# Minibinder edits against a Rap1a/Tai family immunity protein

The binder covered a largely helical surface on a Rap1a/Tai family immunity protein from Terasakiella pusilla, where aromatic and aliphatic side chains lie between acidic ones.

Target sequence: MTVKILGAALLAATLTLGVTQDAAAQQKSNPFKTGGDLAHACAYYRADPSALTPLQLIQMSICTAYLSGATEMYATIDEDLKKKDICFPKNISFNNKGLANMYLNTAYEYPALAGFPLRDAVYNALSVNFPCEN

Starting binder, 80 residues: MSKALEALYKLKDIVEKDGENFNALDLIRIHRRLAKGLDKDSFAKKALTAAINALIEAKPEDFLDVVIEFIEEAKEIESQ

This is the structural model for those sequences.
Amino acid sequence: MTVKILGAALLAATLTLGVTQDAAAQQKSNPFKTGGDLAHACAYYRADPSALTPLQLIQMSICTAYLSGATEMYATIDEDLKKKDICFPKNISFNNKGLANMYLNTAYEYPALAGFPLRDAVYNALSVNFPCEN
Amino acid sequence: MSKALEALYKLKDIVEKDGENFNALDLIRIHRRLAKGLDKDSFAKKALTAAINALIEAKPEDFLDVVIEFIEEAKEIESQ
Repeated sequence: MTVKILGAALLAATLTLGVTQDAAAQQKSNPFKTGGDLAHACAYYRADPSALTPLQLIQMSICTAYLSGATEMYATIDEDLKKKDICFPKNISFNNKGLANMYLNTAYEYPALAGFPLRDAVYNALSVNFPCEN
Repeated sequence: MSKALEALYKLKDIVEKDGENFNALDLIRIHRRLAKGLDKDSFAKKALTAAINALIEAKPEDFLDVVIEFIEEAKEIESQ
């Protein structure tokens, strides 16, 4: 814990997180273990689709496969497990770009989630965006 | 008092009362409650958001000290 956290963190942390999300060279192996790895993969939904390479299209597919699977899992599993934290509206329709943007908005606002295990980062993002008490 | 300090003092009061029990989801919910009505790009919104992110990474035993640090830094920035 340091005094520089507030001043530098207010501006530099947002910029650093954005730079980390765009640093494709560091993600060459694509370890896909953390909330930051998912944010990197999902960020390609905000790029010009005509400019994407095959590897970047794979990243986009990983993003939507994970998010779609997670939302279906939480929508259908036993309500005793986590139901009080995530409440999907009954008439909501999910599309891939919408899910990616939902996650990205959460990950950019809460960069601390980037180091979380992927499951926990996604659980938090879903709980924030689909709260049970509004 | 500035909107930034107002939001940070509200956060301090919440952390003092119940902070030992807060997980990451609790802190994010507190952030959304306190950020309601703050302008998107304002210093108040940015300061509150930075404080919440610092709390998510901190141990509960340090929460109060973290918020106090953000209050003191906000005072210093606004005295410019």

In the starting model, binder helix 2 ran past target D85, E109, Y110 and N124–V128, while helix 3 met target E109–A112 and F116. Helices 3 and 4 also touched the target's N-terminal segment.

All structures and binding outcomes here were computed, and none was measured. Each mutant was made from the current lead, initially the starting binder, and compared with it. Edits always refer to binder residues.

## I56→T

I56→T had a large predicted cost for complex formation and was dropped. On helix 3, I56 had rested against target A112 and F116, whereas the mutant could not be placed reliably. Threonine keeps the branching but is smaller and polar, so it probably covered this hydrophobic patch poorly.

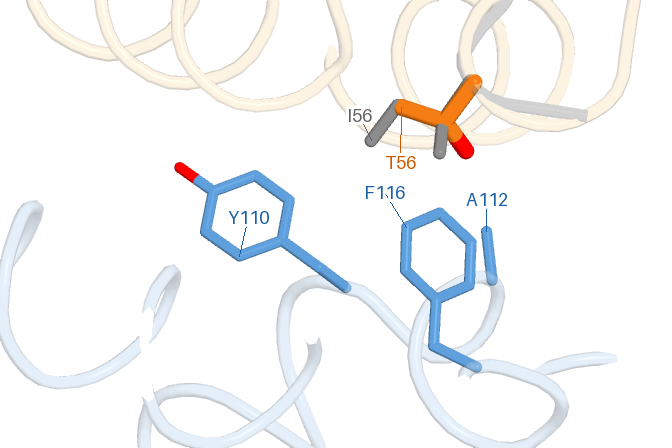
I56→T overlaid on the lead's pose near target Y110, A112 and F116, with the old side chain gray, the new one orange and target residues blue. Only one of the repeated predictions is pictured each time, with dashes for its possible hydrogen bonds; some don't hold up in repeat predictions, and the text doesn't count them.

## L27→F/A35→K/S79→A

In the model, L27→F/A35→K/S79→A left the binder better at binding, and it became the current lead. K35 on helix 2 formed a salt bridge with target E109, which alanine could not do. Positions 27 and 79 had no lasting target contact before or after. The bridge is a plausible cause, though no mutant isolated it.

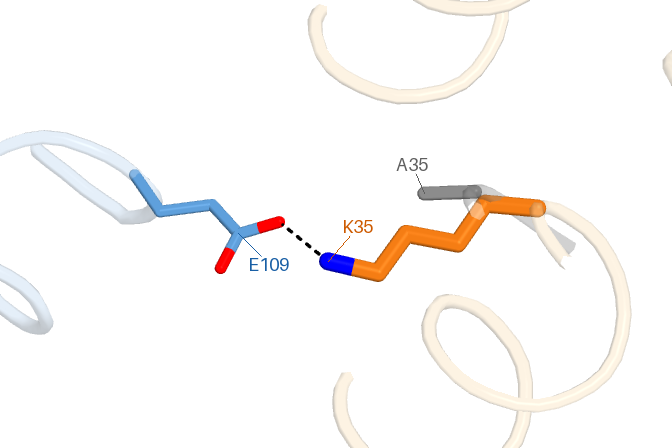
A35→K beside target E109.

## L25→K/I28→L/H31→I

With L25→K/I28→L/H31→I applied, predicted binding fell sharply, and the lead was kept. L25 had lain against target D85, Y123 and S127, and I28 against target Y110, N124 and V128. H31 had touched target E109 and hydrogen-bonded to Y110, a bond isoleucine's side chain cannot make. No dependable complex emerged, and any of these helix 2 edits could have been responsible.

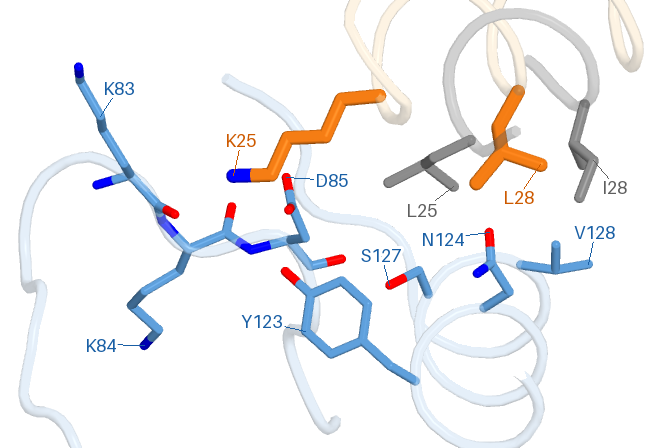
I28→L and L25→K overlaid on the lead's pose near target D85, Y123, N124, S127 and V128.

## R32→Q

R32→Q came out level with the current lead in the prediction and was not adopted. Binder R32 had formed a salt bridge with target E109 and touched V128; glutamine instead hydrogen-bonded to target Y110. Binder N53 also lost its contact with target P111 and its bond to the A112 backbone. The new bond, or binder K35 near E109, may have compensated.

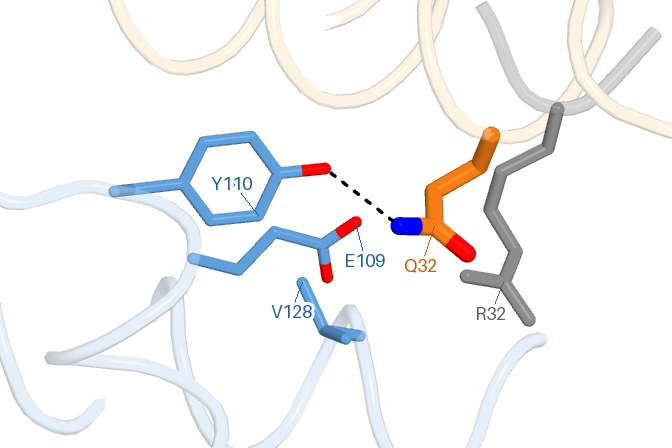
R32→Q with target E109, Y110 and V128.

## I28→Q/N53→R/I56→K

The predicted consequence of I28→Q/N53→R/I56→K was a large loss, and it was discarded. On helix 3, N53 had hydrogen-bonded to the backbone of target E109 and A112 while nestling against Y110–A112. Arginine was probably too long for that site, and both isoleucines gave way to polar residues. The mutant had no trustworthy placement to separate these effects.

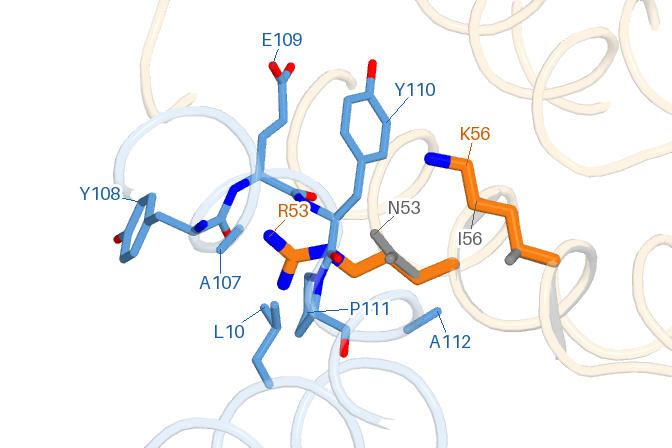
N53→R and I56→K overlaid on the lead's pose near target E109, Y110, P111 and A112.

## L25→E/I56→F/E73→A

L25→E/I56→F/E73→A appeared to leave the modelled binder far worse at binding, with no settled pose, so the lead stayed. E25 would put a negative charge near target D85, and F56 might crowd target A112 and F116. On helix 4, E73 had touched target K4 and I5 and bonded to the I5 backbone, which alanine's side chain cannot do.

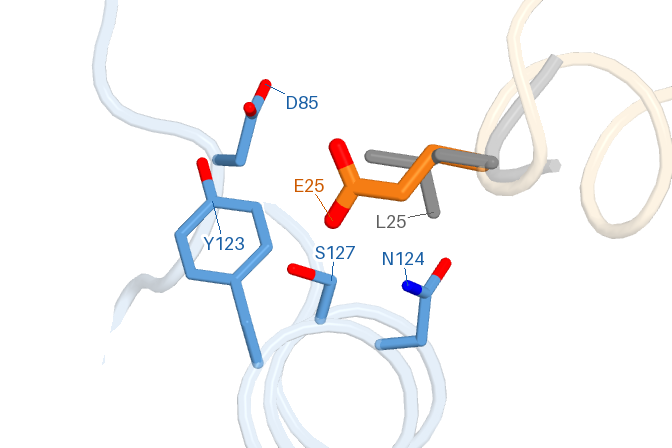
L25→E overlaid on the lead's pose near target D85, Y123, N124 and S127.

## A7→V/D13→E/K46→E

Predicted binding went down with A7→V/D13→E/K46→E, and the edits were set aside. None of the original residues had held a target contact, and afterwards E46 on helix 3 merely grazed target L6. The contacts did not explain the loss.

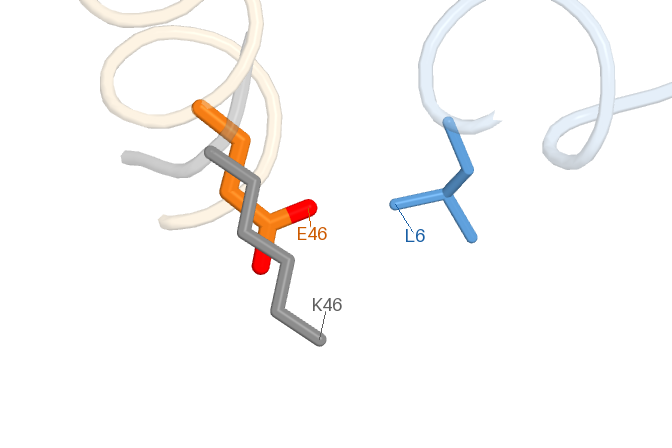
K46→E beside target L6.

## A50→E

A50→E was predicted to come out ahead and became the current lead. A50 on helix 3 had brushed target L6, while glutamate made no persistent contact. An exposed glutamate may suit the helix surface, but the contacts offered no explanation.

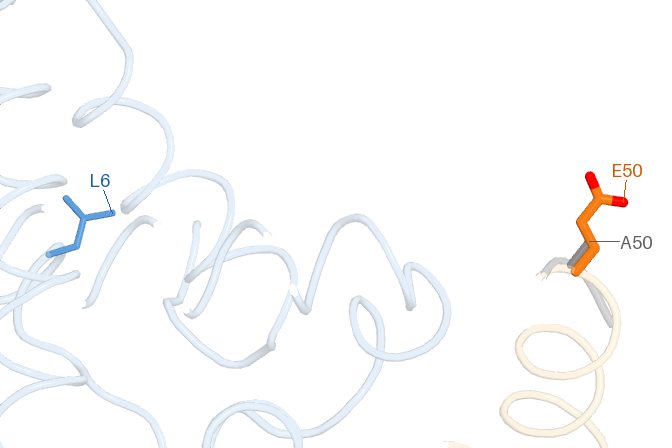
A50→E near target L6.

## I28→V/K35→I/N53→L

For I28→V/K35→I/N53→L, the computed effect on complex formation was a large loss, and it was dropped. No reliable pose was found. Valine shortened the side chain facing target Y110 and V128, isoleucine removed the charge paired with target E109, and leucine lacked the amide that had bonded to the target backbone. Their separate costs remained unknown.

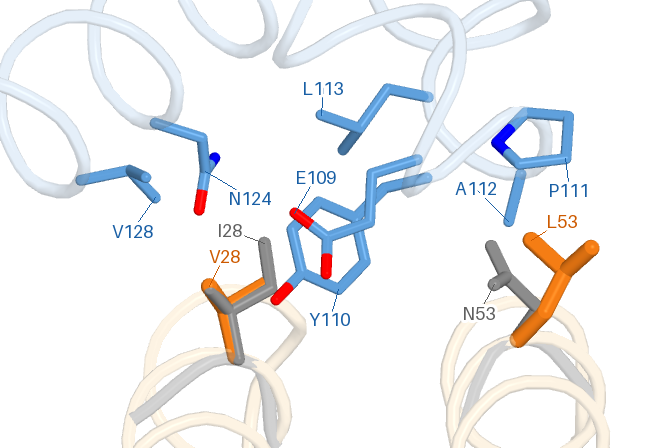
N53→L and I28→V overlaid on the lead's pose near target E109–L113, N124 and V128.

## A7→V/N23→S/F63→R

In the model, A7→V/N23→S/F63→R improved binding, and it became the current lead. These positions, in helix 1, a loop and helix 4 respectively, had no sustained target contact before or after. An effect on the binder's own fold or surface is possible. A7→V had also been part of a losing mutant, so it cannot be credited alone.

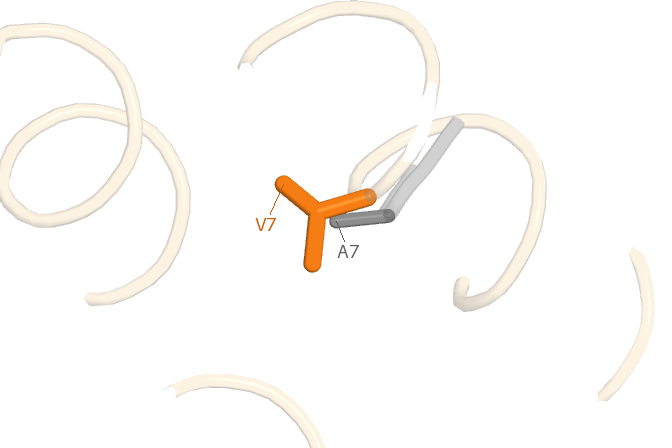
A7→V, with no target residue close enough to be drawn.

## L25→F/I28→F/R32→E

With L25→F/I28→F/R32→E, predicted binding dropped steeply, and the lead was unchanged. The mutant had no convincing pose. The aromatic rings may have overfilled the space along target Y110 and N124–V128. E32 also put a like charge near target E109, where arginine had formed a salt bridge.

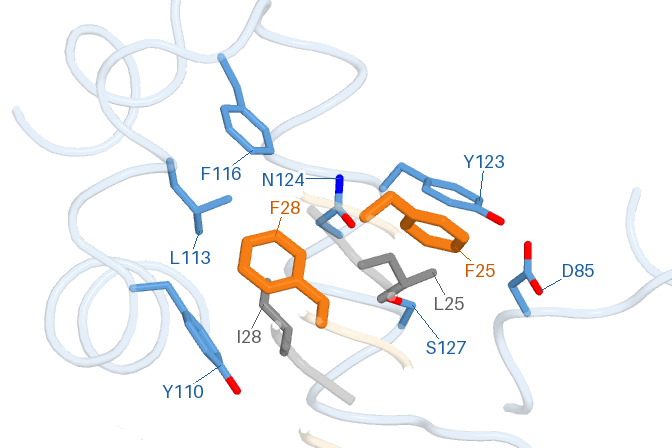
I28→F and L25→F with target D85, Y110, L113, F116, Y123, N124 and S127.

## L25→T/R32→L/E57→A

L25→T/R32→L/E57→A finished far behind the current lead in the prediction and was discarded. T25 touched and hydrogen-bonded to target N124 but gave up leucine's contacts with D85 and S127. L32 kept target V128 without arginine's bonds to E109 and Y110, and A57 no longer reached target A112.

The binder shifted, parting its I28 from target V128, H31 from E109 and N53 from P111. The loss therefore seemed to spread beyond the edited sites.

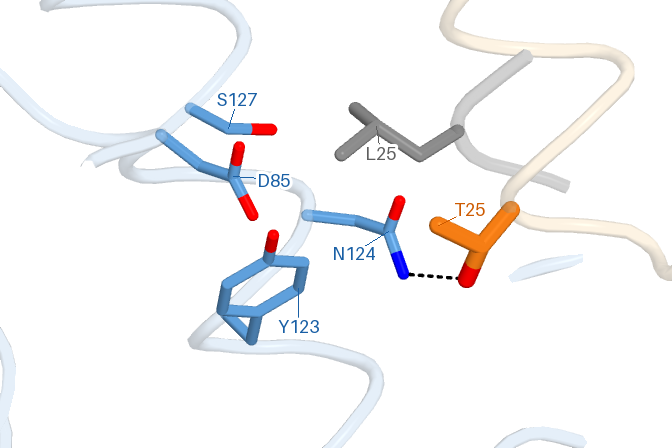
L25→T with target D85, Y123, N124 and S127.

## I56→L

I56→L brought a predicted loss and was not kept. Leucine still met target A112 and F116 and also reached Y110, but the binder moved and its N53 no longer rested against target A112. Together with the threonine result, this suggested that position 56 needed isoleucine's shape as well as its hydrophobic bulk.

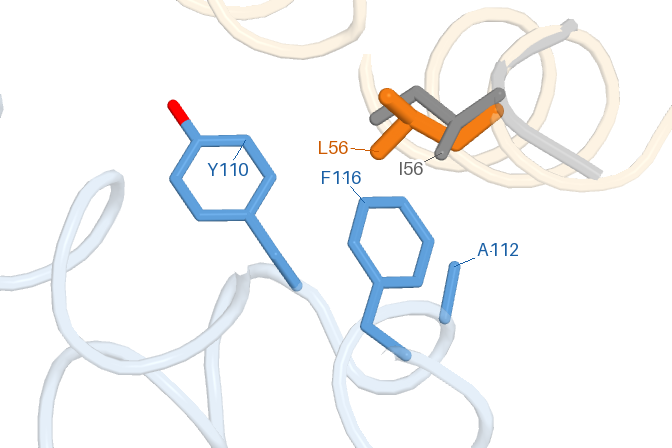
I56→L with target Y110, A112 and F116, the old binder overlaid on the new pose.

## I28→Q/R29→Y/R32→T

I28→Q/R29→Y/R32→T left the binder far worse at binding in the model, and it was dropped. Binder R29 had paired with target D85 and R32 with target E109, but neither replacement carries a positive charge. Q28 also brought a polar group toward target Y110 and V128. Some combination of these probably explains why no credible complex formed.

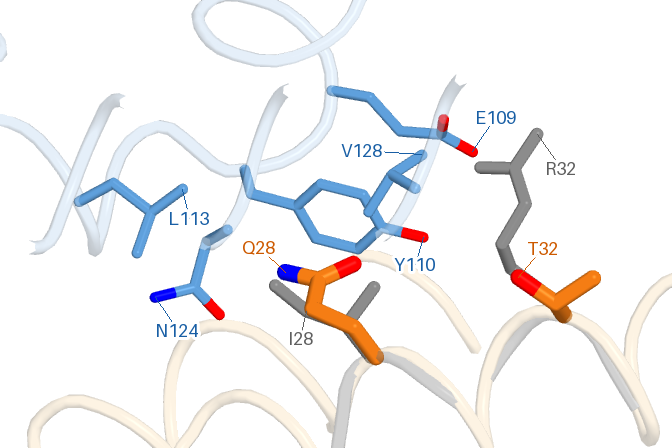
I28→Q and R32→T overlaid on the lead's pose near target E109, Y110, L113, N124 and V128.

## D13→E/E57→K/A74→V

With D13→E/E57→K/A74→V, predicted binding stayed about flat, and the lead was retained. Positions 13 and 74 remained without stable target contacts. K57 on helix 3 leaned on target A112 as glutamate had, suggesting that this contact relied on the side chain's carbon stem more than its charge.

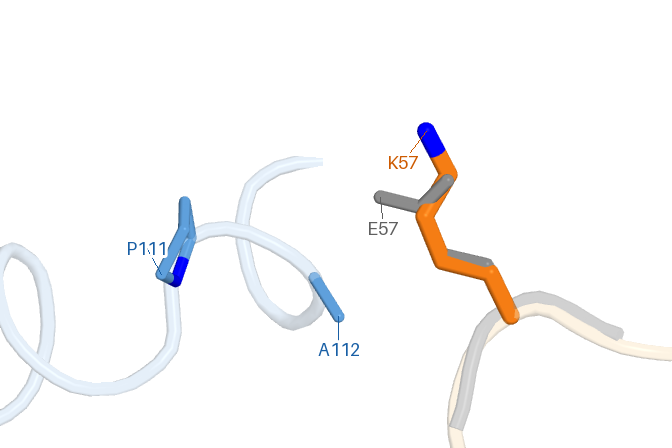
E57→K beside target P111 and A112.

## A24→V/L25→R/T49→A

A24→V/L25→R/T49→A was predicted to fall far behind and was set aside. V24 kept target F116 and added N124, while R25 kept leucine's contacts and gained a salt bridge with target D85. A49 lost threonine's faint touch on target E109.

The binder shifted, and its R32 gained a bond to the target V128 backbone. However, binder R29 and R32 lost their bridges to target D85 and E109, and binder I28 left target N124. The new contacts apparently did not repay those losses.

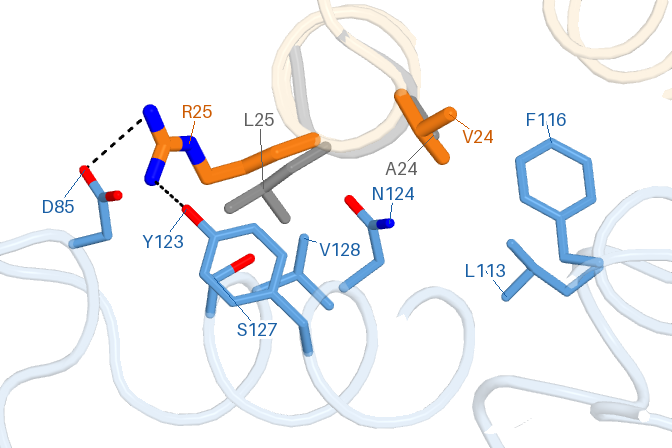
L25→R and A24→V with target D85, F116, N124 and S127, the old binder overlaid on the new pose.

## A24→P/I28→V/R32→A

The modelled consequence of A24→P/I28→V/R32→A was a large loss, so it was not adopted. Its position on the target was uncertain. Proline may have altered the start of helix 2, where A24 had touched target F116. Valine offered less hydrophobic surface, and alanine could not reproduce R32's bonds to target E109 and Y110.

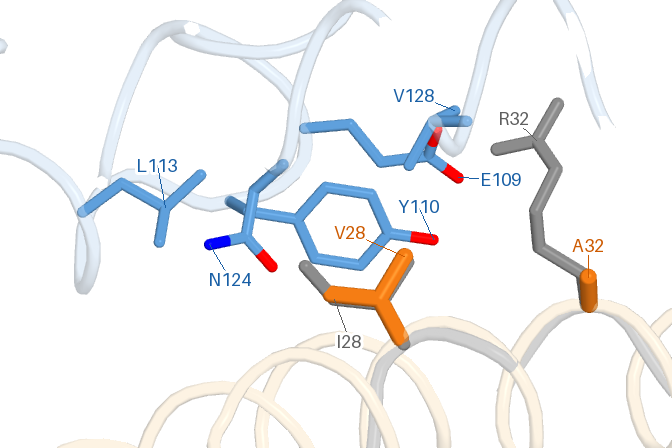
I28→V and R32→A overlaid on the lead's pose near target E109, Y110, L113, N124 and V128.

## H31→Q/R32→H/E57→M

In the model, H31→Q/R32→H/E57→M made binding far worse, and the lead stood. No reliable complex was obtained. Q31 removed the ring that had lain against target Y110, and H32 was shorter than arginine and probably neutral near target E109. M57 replaced a glutamate touching target A112. No single edit could be blamed.

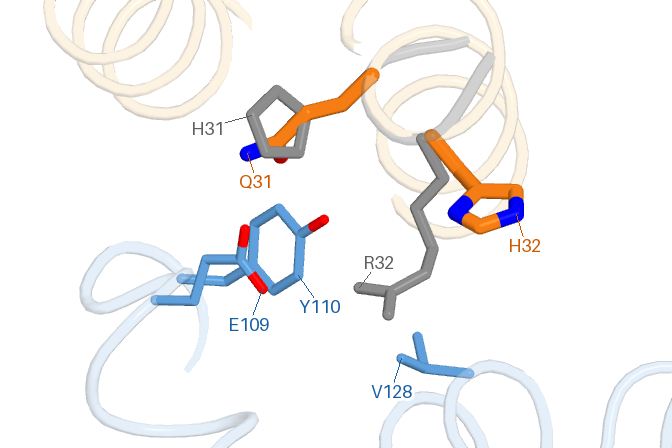
R32→H and H31→Q overlaid on the lead's pose near target E109, Y110 and V128.

## The final design and what the target wants

The best design carried A7→V/N23→S/L27→F/A35→K/A50→E/F63→R/S79→A. It was predicted to bind far better than the starting binder, with a confidently modelled interface.

Final sequence: MSKALEVLYKLKDIVEKDGENFSALDFIRIHRRLKKGLDKDSFAKKALTEAINALIEAKPEDRLDVVIEFIEEAKEIEAQ

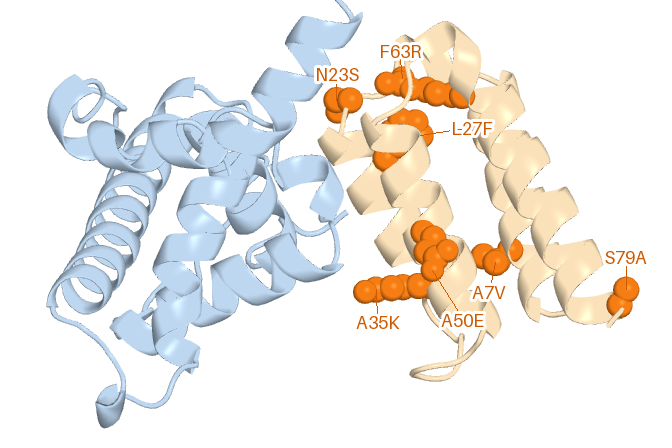
The final complex, with the target pale blue, the binder pale orange and side chains that differ from the start as orange spheres.

The predictions favored keeping the hydrophobic contacts of helices 2 and 3: binder A24 against target F116, L25 by D85 and S127, I28 against Y110 and V128, and I56 against A112 and F116. The evidence was clearest at position 56, where threonine and even leucine lost ground alone. Every mutant altering position 24, 25 or 28 fared far worse, though always alongside other edits.

Around these, the models favored positive side chains facing the target's acids, with binder R29 at D85 and R32 and K35 at E109. They also favored binder H31 bonding to target Y110 and the compact amide of N53 bonding to the target backbone. Position 32 tolerated glutamine with K35 present, and position 57 appeared to accept either charge.

The predictions argued against resizing the central hydrophobic side chains, making them polar, or adding contacts at the expense of the existing pose. Gains came from mutants that preserved this core and changed its rim or positions away from it.